# Side-chain swaps in a minibinder against bacteriohemerythrin

The target is bacteriohemerythrin from Geobacteraceae.

Target sequence: MPLCTWNSSYNLDVGIMDEHHRRLVELLNAAYDAIQLNDTHGMARIVAELLEYASYHFGTETGLMRQCAYPSQEAHQEQHSYFFRHISDLQSRLHAREPLHNLEIVIFLKEWLMQHILVTDRELAAHLAGDIPPAQGGTPPGRRSDFPSSHDAP

Starting binder sequence: MSLSLRLQILLGQRELFREMSYYMRIFIIKNGAGDELLKEVDDKLEANDKRKNKMISKVEKAM

Computed backbone of the complex, before any changes:
């Protein structure tokens, strides 16, 4: 059974956020599987990929929040910082070959991600849907906004 | 996506990638991972940063 089974209620209907969240869940499930199989080399590679993708995702959200002057930007970014610290802790423990402790860390990170998606990122997505900037690449205002406000995820 | 939003996304990605690169290097050093893994990670981090800077420059020129 995967650590996290994707549910359609997790979709925020902001295409790039939904794409990133699905990939993060996939990486967490892959890390869980590697721990269960005692695949230490695979686990280390997956954790490195997880950190890289998380930076891509959190950087994307930073850009979105700055573009729309998101009022809760600092609180949101603090959650990103918390994730990095715990993912870094997981990487530090990989060398110890303690699958039970690594499993507890991965489960914690999964629970953090779900809280982030269901509450924190949902708040951002709701703000983006209500705050569509007029700057559409220097084109006339009649052009569709840069922020998706529908269920047409990529 | 507007060029303005694309620029903000790229800038945020570069900022967070640079922050994460710091943590990744510390992780590898503290775990005593072999020089080969450290080199692979350093090469990837440098290539990604150069690629991001190029993308940012292209968007800035287009604006």
């Amino acid at each position: 059974m995967p650590l996290c089974t994707w549910n359609s209620s997790y979709n925020l209907d902001v295409g790039i956020m939904d794409e990133h969240h699905r990939r993060l869940v996939e990486l967490l499930n892959a890390a869980y599987d590697a721990i269960q199989l005692n695949d230490t080399h695979g686990m280390a590679r997956i954790v490195a990929e997880l950190l890289e993708y998380a930076s891509y995702h959190f950087g994307t959200e930073t850009g979105l929040m700055r573009q729309c002057a998101y009022p809760s930007q600092e609180a949101h970014q603090e959650q990103h910082s918390y994730f990095f610290r715990h993912i870094s802790d997981l990487q530090s423990r990989l060398h110890a070959r303690e699958p039970l402790h690594n499993l507890e860390i991965v489960i914690f990170l999964k629970e953090w991600l779900m809280q982030h998606i269901l509450v924190t990122d949902r708040e951002l997505a709701a703000h983006l849907a209500g705050d569509i900037p007029p700057a559409q690449g220097g084109t006339p205002p009649g052009r569709r906004s840069d922020f998706p406000s529908s269920h047409d995820a990529p | 996506m507007s060029l303005s939003l694309r620029l903000q996304i790229l800038l945020g990605q570069r900022e967070l990638f640079r922050e994460m690169s710091y943590y990744m290097r510390i992780f590898i050093i503290k775990n005593g991972a072999g020089d080969e893994l450290l080199k692979e990670v350093d090469d990837k981090l440098e290539a990604n940063d150069k690629r991001k800077n190029k993308m940012i420059s292209k968007v800035e020129k287009a604006m």

All structures and binding effects described here are computed, and none has been measured.

1. Gln13Ser shortens a residue in the binder's first helix that rests against target Tyr56 and Gly59 and hydrogen-bonds to Thr60. The result is a large predicted loss, and the starting sequence remains the working design. The variant cannot be placed reliably on the target. Serine is probably too short to reach Thr60 while covering the neighbouring surface.

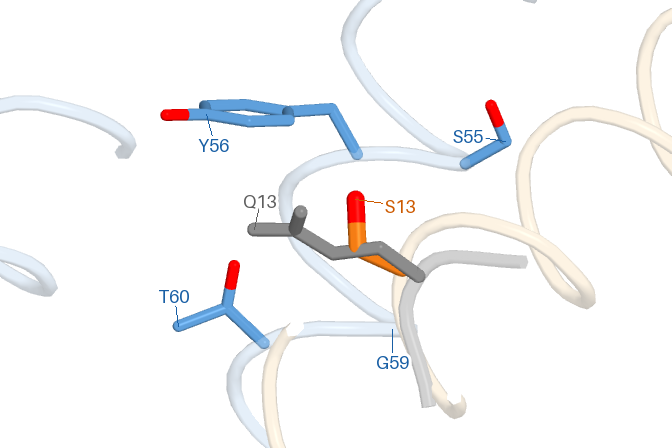
Gln13Ser, overlaid on the earlier pose near target Tyr56, Gly59 and Thr60, with the old side chain gray, the new one orange and target residues blue. Only one of the repeated predictions is pictured each time, with dashes for its possible hydrogen bonds; the text goes by what most predictions agree on, which may be fewer bonds.

2. Phe27Tyr adds a hydroxyl to a ring farther along the same helix, which touches target Gln91 and Ser92. Computed binding goes down sharply, and the swap is dropped. No dependable arrangement of the complex emerges. The rigid ring may hold its hydroxyl where there is neither room nor a hydrogen-bond partner.

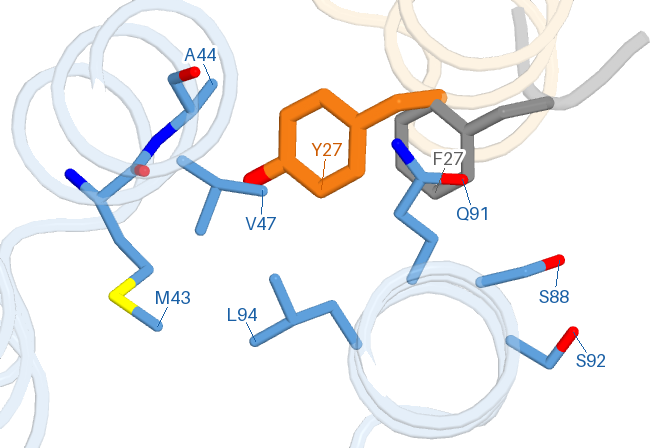
Phe27Tyr with target Ala44, Val47, Gln91 and Ser92.

3. Leu5Met changes a residue near the start of the first helix that lies against target Leu64 and Gln67. The predicted effect is positive, and Met5 enters the working design. Methionine keeps both contacts, while binder Ile9 now reaches target Leu64 and binder Ile28 reaches target Ala48. An unbranched, flexible hydrophobic chain may let the whole helix settle more closely.

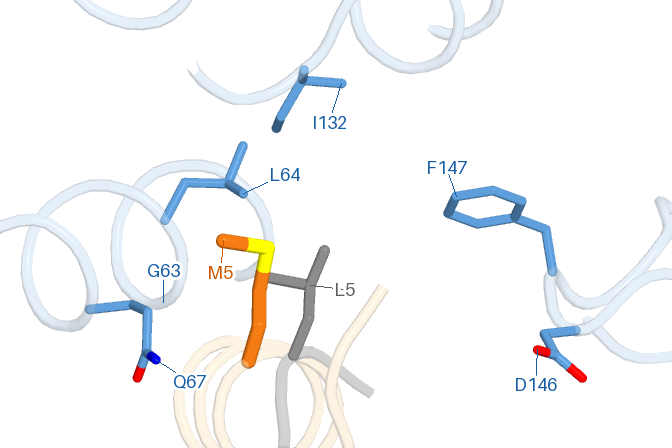
Leu5Met with target Gly63, Leu64, Gln67 and Ile132.

4. Leu16Thr alters the middle of the first helix, where leucine covers target Ser55, Phe58 and Gly59. A large predicted loss follows, so leucine stays. Threonine touches the same residues, and new contacts join binder Ile9 to target Gly63 and the binder's Phe27 backbone to target Gln91. These apparently cannot compensate for a smaller, more polar side chain that probably fills the patch less well.

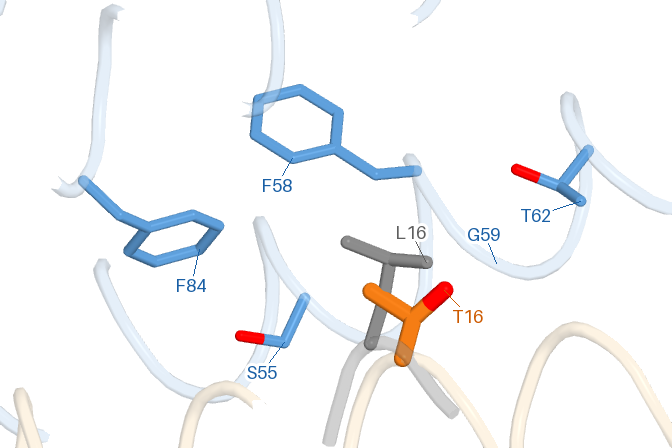
Leu16Thr with target Ser55, Phe58 and Gly59.

5. Phe27His exchanges the binder ring that, in the current working design, sits among target Ala44, Val47, Gln91 and Ile105. The predicted effect is strongly negative, and the swap is set aside. The variant has no trustworthy docked position. As with tyrosine, a ring bearing polar atoms seems poorly suited to these largely nonpolar neighbours.

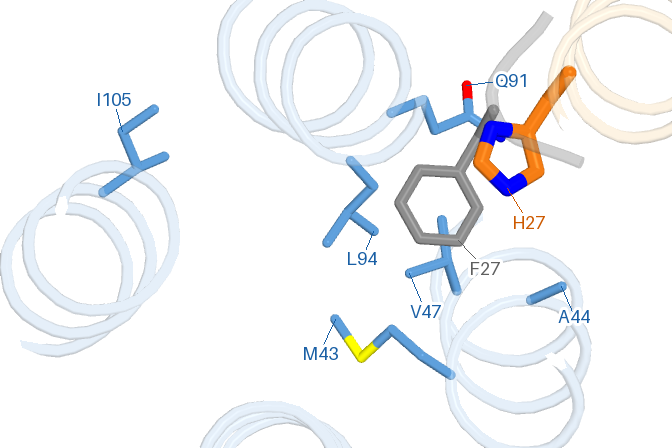
Phe27His with target Ala44, Val47, Gln91 and Ile105.

6. Glu40Pro falls in the binder's second helix, at a residue that only grazes target Arg45. Computed binding goes down steeply, and glutamate is retained. The complex is no longer modelled with confidence. So slight a contact is unlikely to explain this. Proline lacks the amide hydrogen used in helical hydrogen bonding and may distort the helix supporting the binding face.

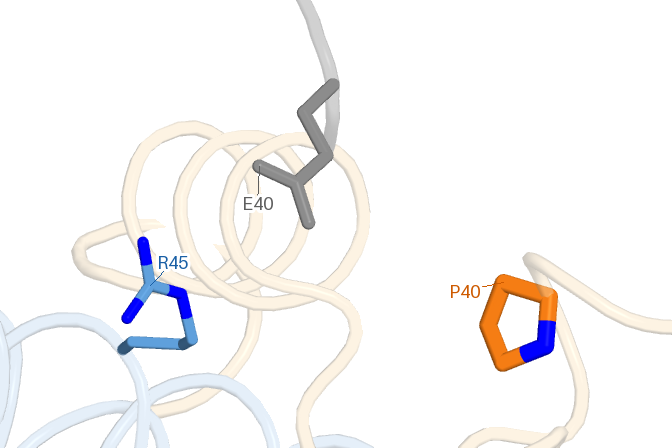
Glu40Pro, overlaid on the earlier pose beside target Arg45.

7. Met24Gln puts an amide in place of a first-helix thioether that contacts target Ala48, Leu51 and Glu52. The predicted loss is large, leaving the working design unchanged. No reliable pose is found. Because the two side chains are similar in length, the likelier cause is the cost of burying a polar group against alanine and leucine.

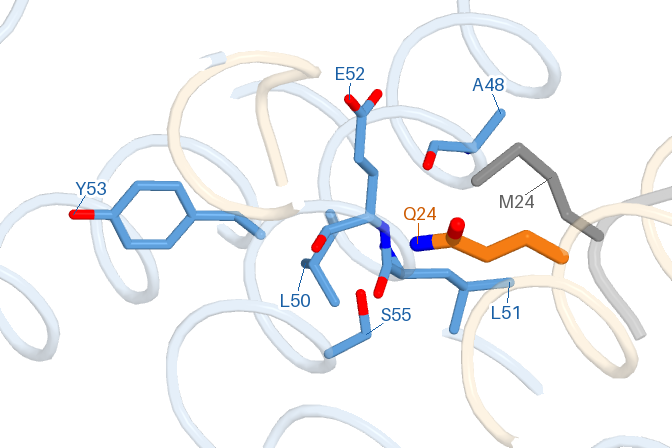
Met24Gln, overlaid on the earlier pose near target Ala48, Leu51 and Glu52.

8. Gln8Val replaces a first-helix residue that lies across target Gly63 and Gln67. The predicted effect is strongly negative, and glutamine stays. The variant's placement is too uncertain to assign contacts. Valine is shorter and branches close to the backbone, so it may both fall short of the target and weaken the helix.

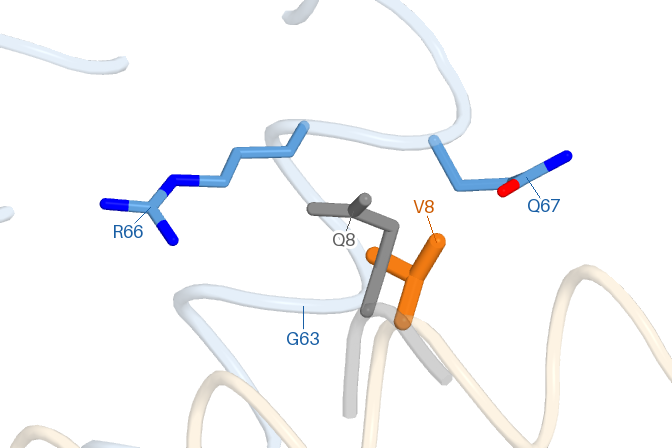
Gln8Val with target Gly63, Arg66 and Gln67.

9. Phe27Met substitutes a flexible chain for the binder ring lodged among target Ala44, Val47, Gln91 and Ile105. Computed binding goes up substantially, and Met27 joins Met5 in the working design. The binder shifts, bringing methionine against target Ser88, Gln91 and Ser92. Binder Tyr23 gains a backbone hydrogen bond with target Ser88, and binder Lys30 meets target Ser92. Meanwhile, binder Met24 and Ile28 leave target Ala48, and Met24 also leaves target Glu52. A pliable, nonpolar chain seems to permit a better seating than any of the rings.

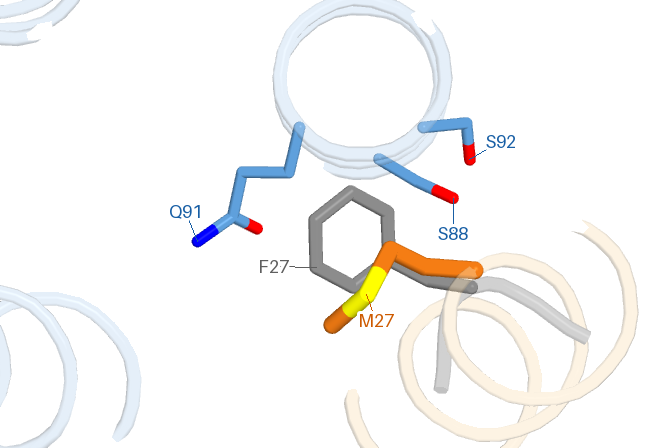
Phe27Met, with the old binder overlaid on the new pose near target Ser88, Gln91 and Ser92.

10. Met5Leu restores the binder's original residue where methionine now touches target Leu64, Gln67 and Ile132. This brings a large predicted loss, so Met5 is kept. Leucine no longer reaches Ile132, and the pose moves, separating binder Phe17 from target Glu52 and binder Glu19 from target Ser81. Together with step 3, this suggests that methionine's reach helps position the entire helix.

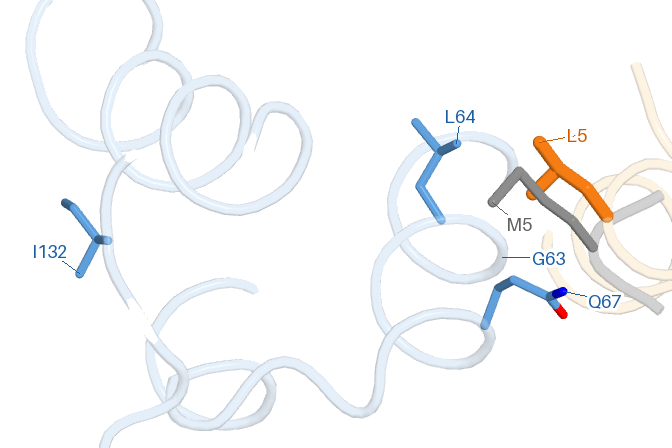
Met5Leu with target Leu64, Gln67 and Ile132.

11. Arg51Lys preserves the positive charge of a second-helix residue that has no persistent contact with the target. Computed binding goes down sharply, and arginine remains. The variant yields no convincing complex, and the contacts do not explain why.

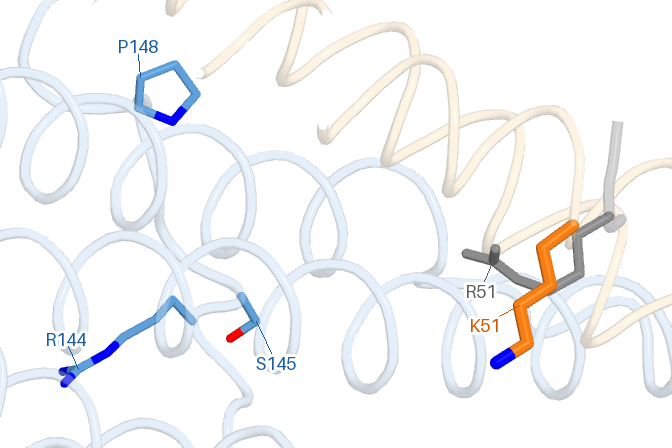
Arg51Lys with target Arg144, Ser145 and Pro148.

12. Leu16Glu introduces a charge where the binder's leucine meets target Ser55, Phe58 and Gly59. The predicted effect is strongly negative, and the swap is discarded. In a shifted pose, glutamate keeps those neighbours and hydrogen-bonds to target Thr62 and His80, while binder Glu15 bonds to target Gln77. However, binder Met5 loses target Leu64 and binder Phe17 loses target Glu52. The added bonds probably do not repay the cost of partly burying a charge and disturbing the packing.

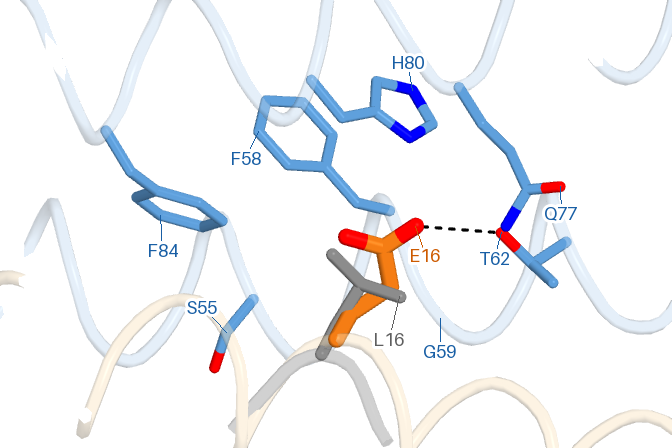
Leu16Glu with target Phe58, Thr62, Gln77 and His80.

13. Arg6Lys changes a first-helix residue that only brushes His151 in a target loop. Computed binding is essentially unchanged, and the working design keeps arginine. Lysine makes no lasting target contact, which suggests that the brush with His151 contributes little and that another long, positive side chain serves about equally well.

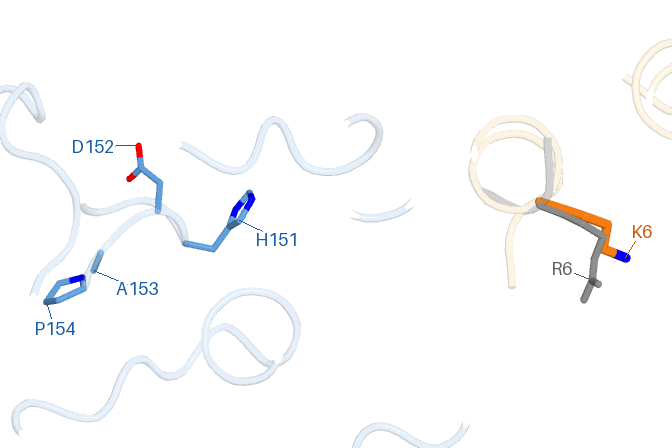
Arg6Lys with target His151, Asp152 and Ala153.

14. Gln8Glu turns the binder amide beside target Gly63 and Gln67 into a carboxylate of similar shape. The outcome is a predicted loss, and the swap is not kept. Glutamate stays on Gly63 but loses Gln67, although binder Met1 picks up target Pro148. Taken with the valine result, this suggests that position 8 needs both length and a neutral tip.

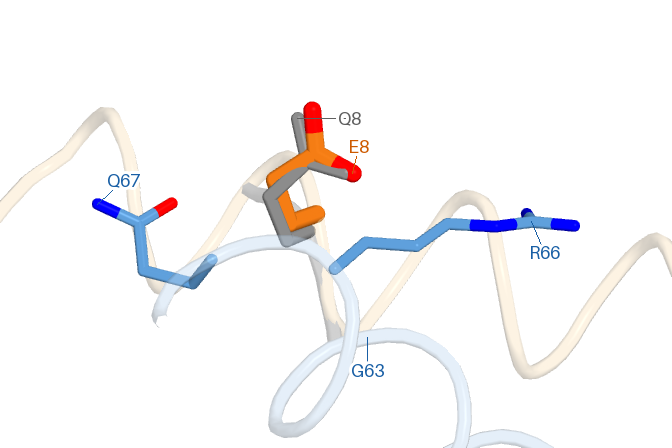
Gln8Glu with target Gly63, Arg66 and Gln67.

15. Glu19Gly removes a first-helix side chain that touches and hydrogen-bonds to target Ser81. Computed binding goes down by a wide margin, so Glu19 stays. Glycine holds no stable contact, and the binder moves, pulling its Tyr23 and Met27 away from target Ser88. The missing hydrogen bond and glycine's tendency to loosen helices could both contribute.

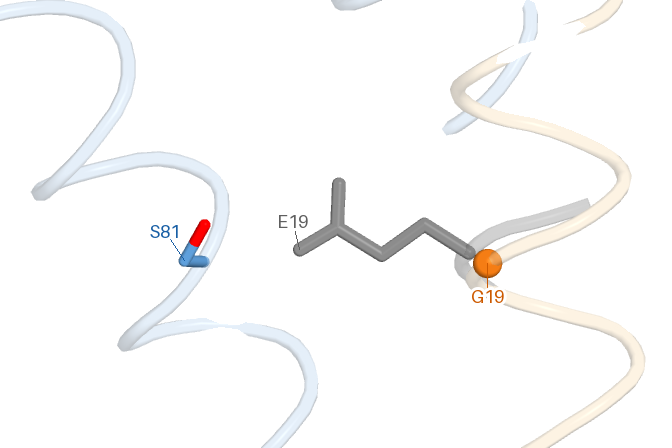
Glu19Gly beside target Ser81.

16. Asn31Leu places a hydrophobic residue late in the first helix, where asparagine rests on target Ser92. The predicted effect is negative, and asparagine is retained. Leucine reaches target Met43, Ala44, Val47 and Ile105 in an altered pose. Binder Leu16 and Glu19 gain target Phe84, but Glu19 loses its bond to target Ser81, and binder Met20 trades target Glu52 for Phe83. The hydrophobic patch may draw the helix out of a more favourable alignment.

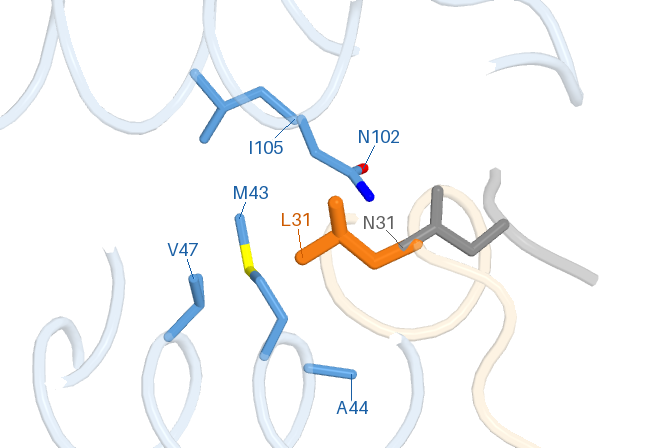
Asn31Leu, with the old binder overlaid on the new pose near target Met43, Ala44, Val47 and Ile105.

17. Leu16Gln sets a neutral amide where the binder's leucine contacts target Ser55, Phe58 and Gly59. There is a predicted loss, milder than with threonine or glutamate, and leucine again remains. Glutamine touches the same target residues. It avoids threonine's shortness and glutamate's charge, but its polarity probably still suits the phenylalanine surface less well than leucine's hydrocarbon does.

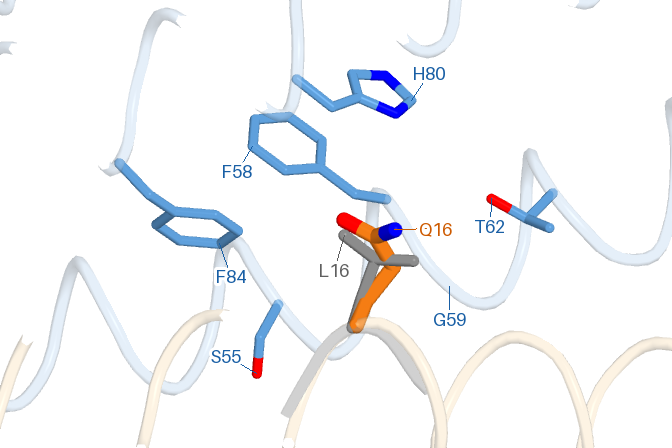
Leu16Gln with target Ser55, Phe58 and Gly59.

18. Arg6Phe puts an aromatic ring in place of the binder arginine that lightly touches target His151. The predicted loss is large, and the swap is rejected. No well-defined complex results. Since lysine is tolerated without that contact, the cause may be the loss of positive charge or the exposure of a hydrophobic ring.

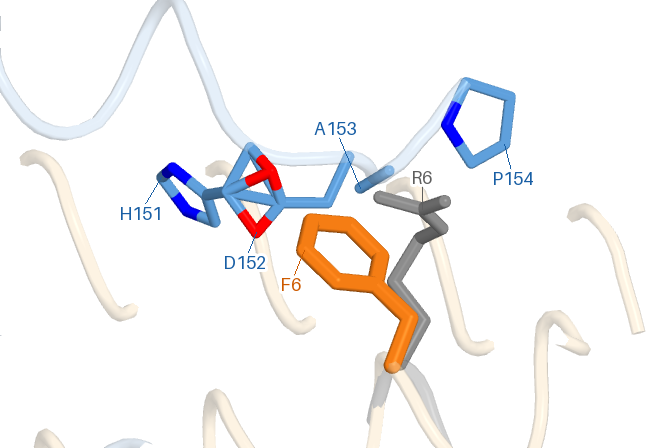
Arg6Phe, overlaid on the earlier pose near target His151, Asp152 and Ala153.

The best design in the series is Leu5Met + Phe27Met, with a large predicted gain over the start and a confidently modelled interface.

Final binder sequence: MSLSMRLQILLGQRELFREMSYYMRIMIIKNGAGDELLKEVDDKLEANDKRKNKMISKVEKAM

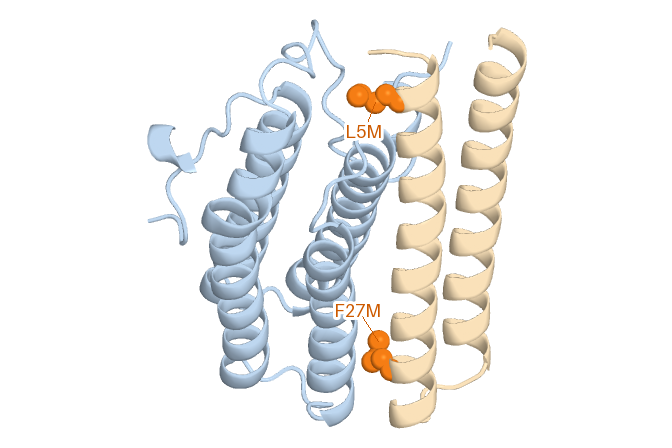
The final complex, with the target pale blue, the binder pale orange and the binder's Met5 and Met27 side chains as orange spheres.

The predictions favour a binder that lays one helix along the target's helical surface, with nonpolar side chains at key points. Binder position 5 prefers methionine to leucine against target Leu64, Gln67 and Ile132. Position 16 prefers leucine to every polar replacement tried over target Ser55, Phe58 and Gly59. Position 27 does best with flexible methionine beside target Ser88, Gln91 and Ser92. Methionine is also favoured over glutamine at position 24, although that comparison precedes the shift in pose.

Polar residues with sufficient reach complete the favoured interface: binder Gln8 against target Gly63 and Gln67, binder Gln13 bonded to target Thr60, and binder Glu19 bonded to target Ser81. The final model also places binder Met20 and Tyr23 against target Phe84, with salt bridges from binder Glu15 to target Arg66 and binder Lys44 to target Glu52, though no swap tests these.

On the binder, the predictions disfavour shortening the polar contacts, adding negative charge at positions 8 or 16, and placing polar rings at 27. They also argue against glycine at 19 or proline at 40 within the helices, and against added hydrophobic bulk at 6 or 31. Even the conservative replacement of Arg51 is costly. Extra contacts alone do not ensure a predicted gain, and each swap is best judged by how the whole helix sits afterwards.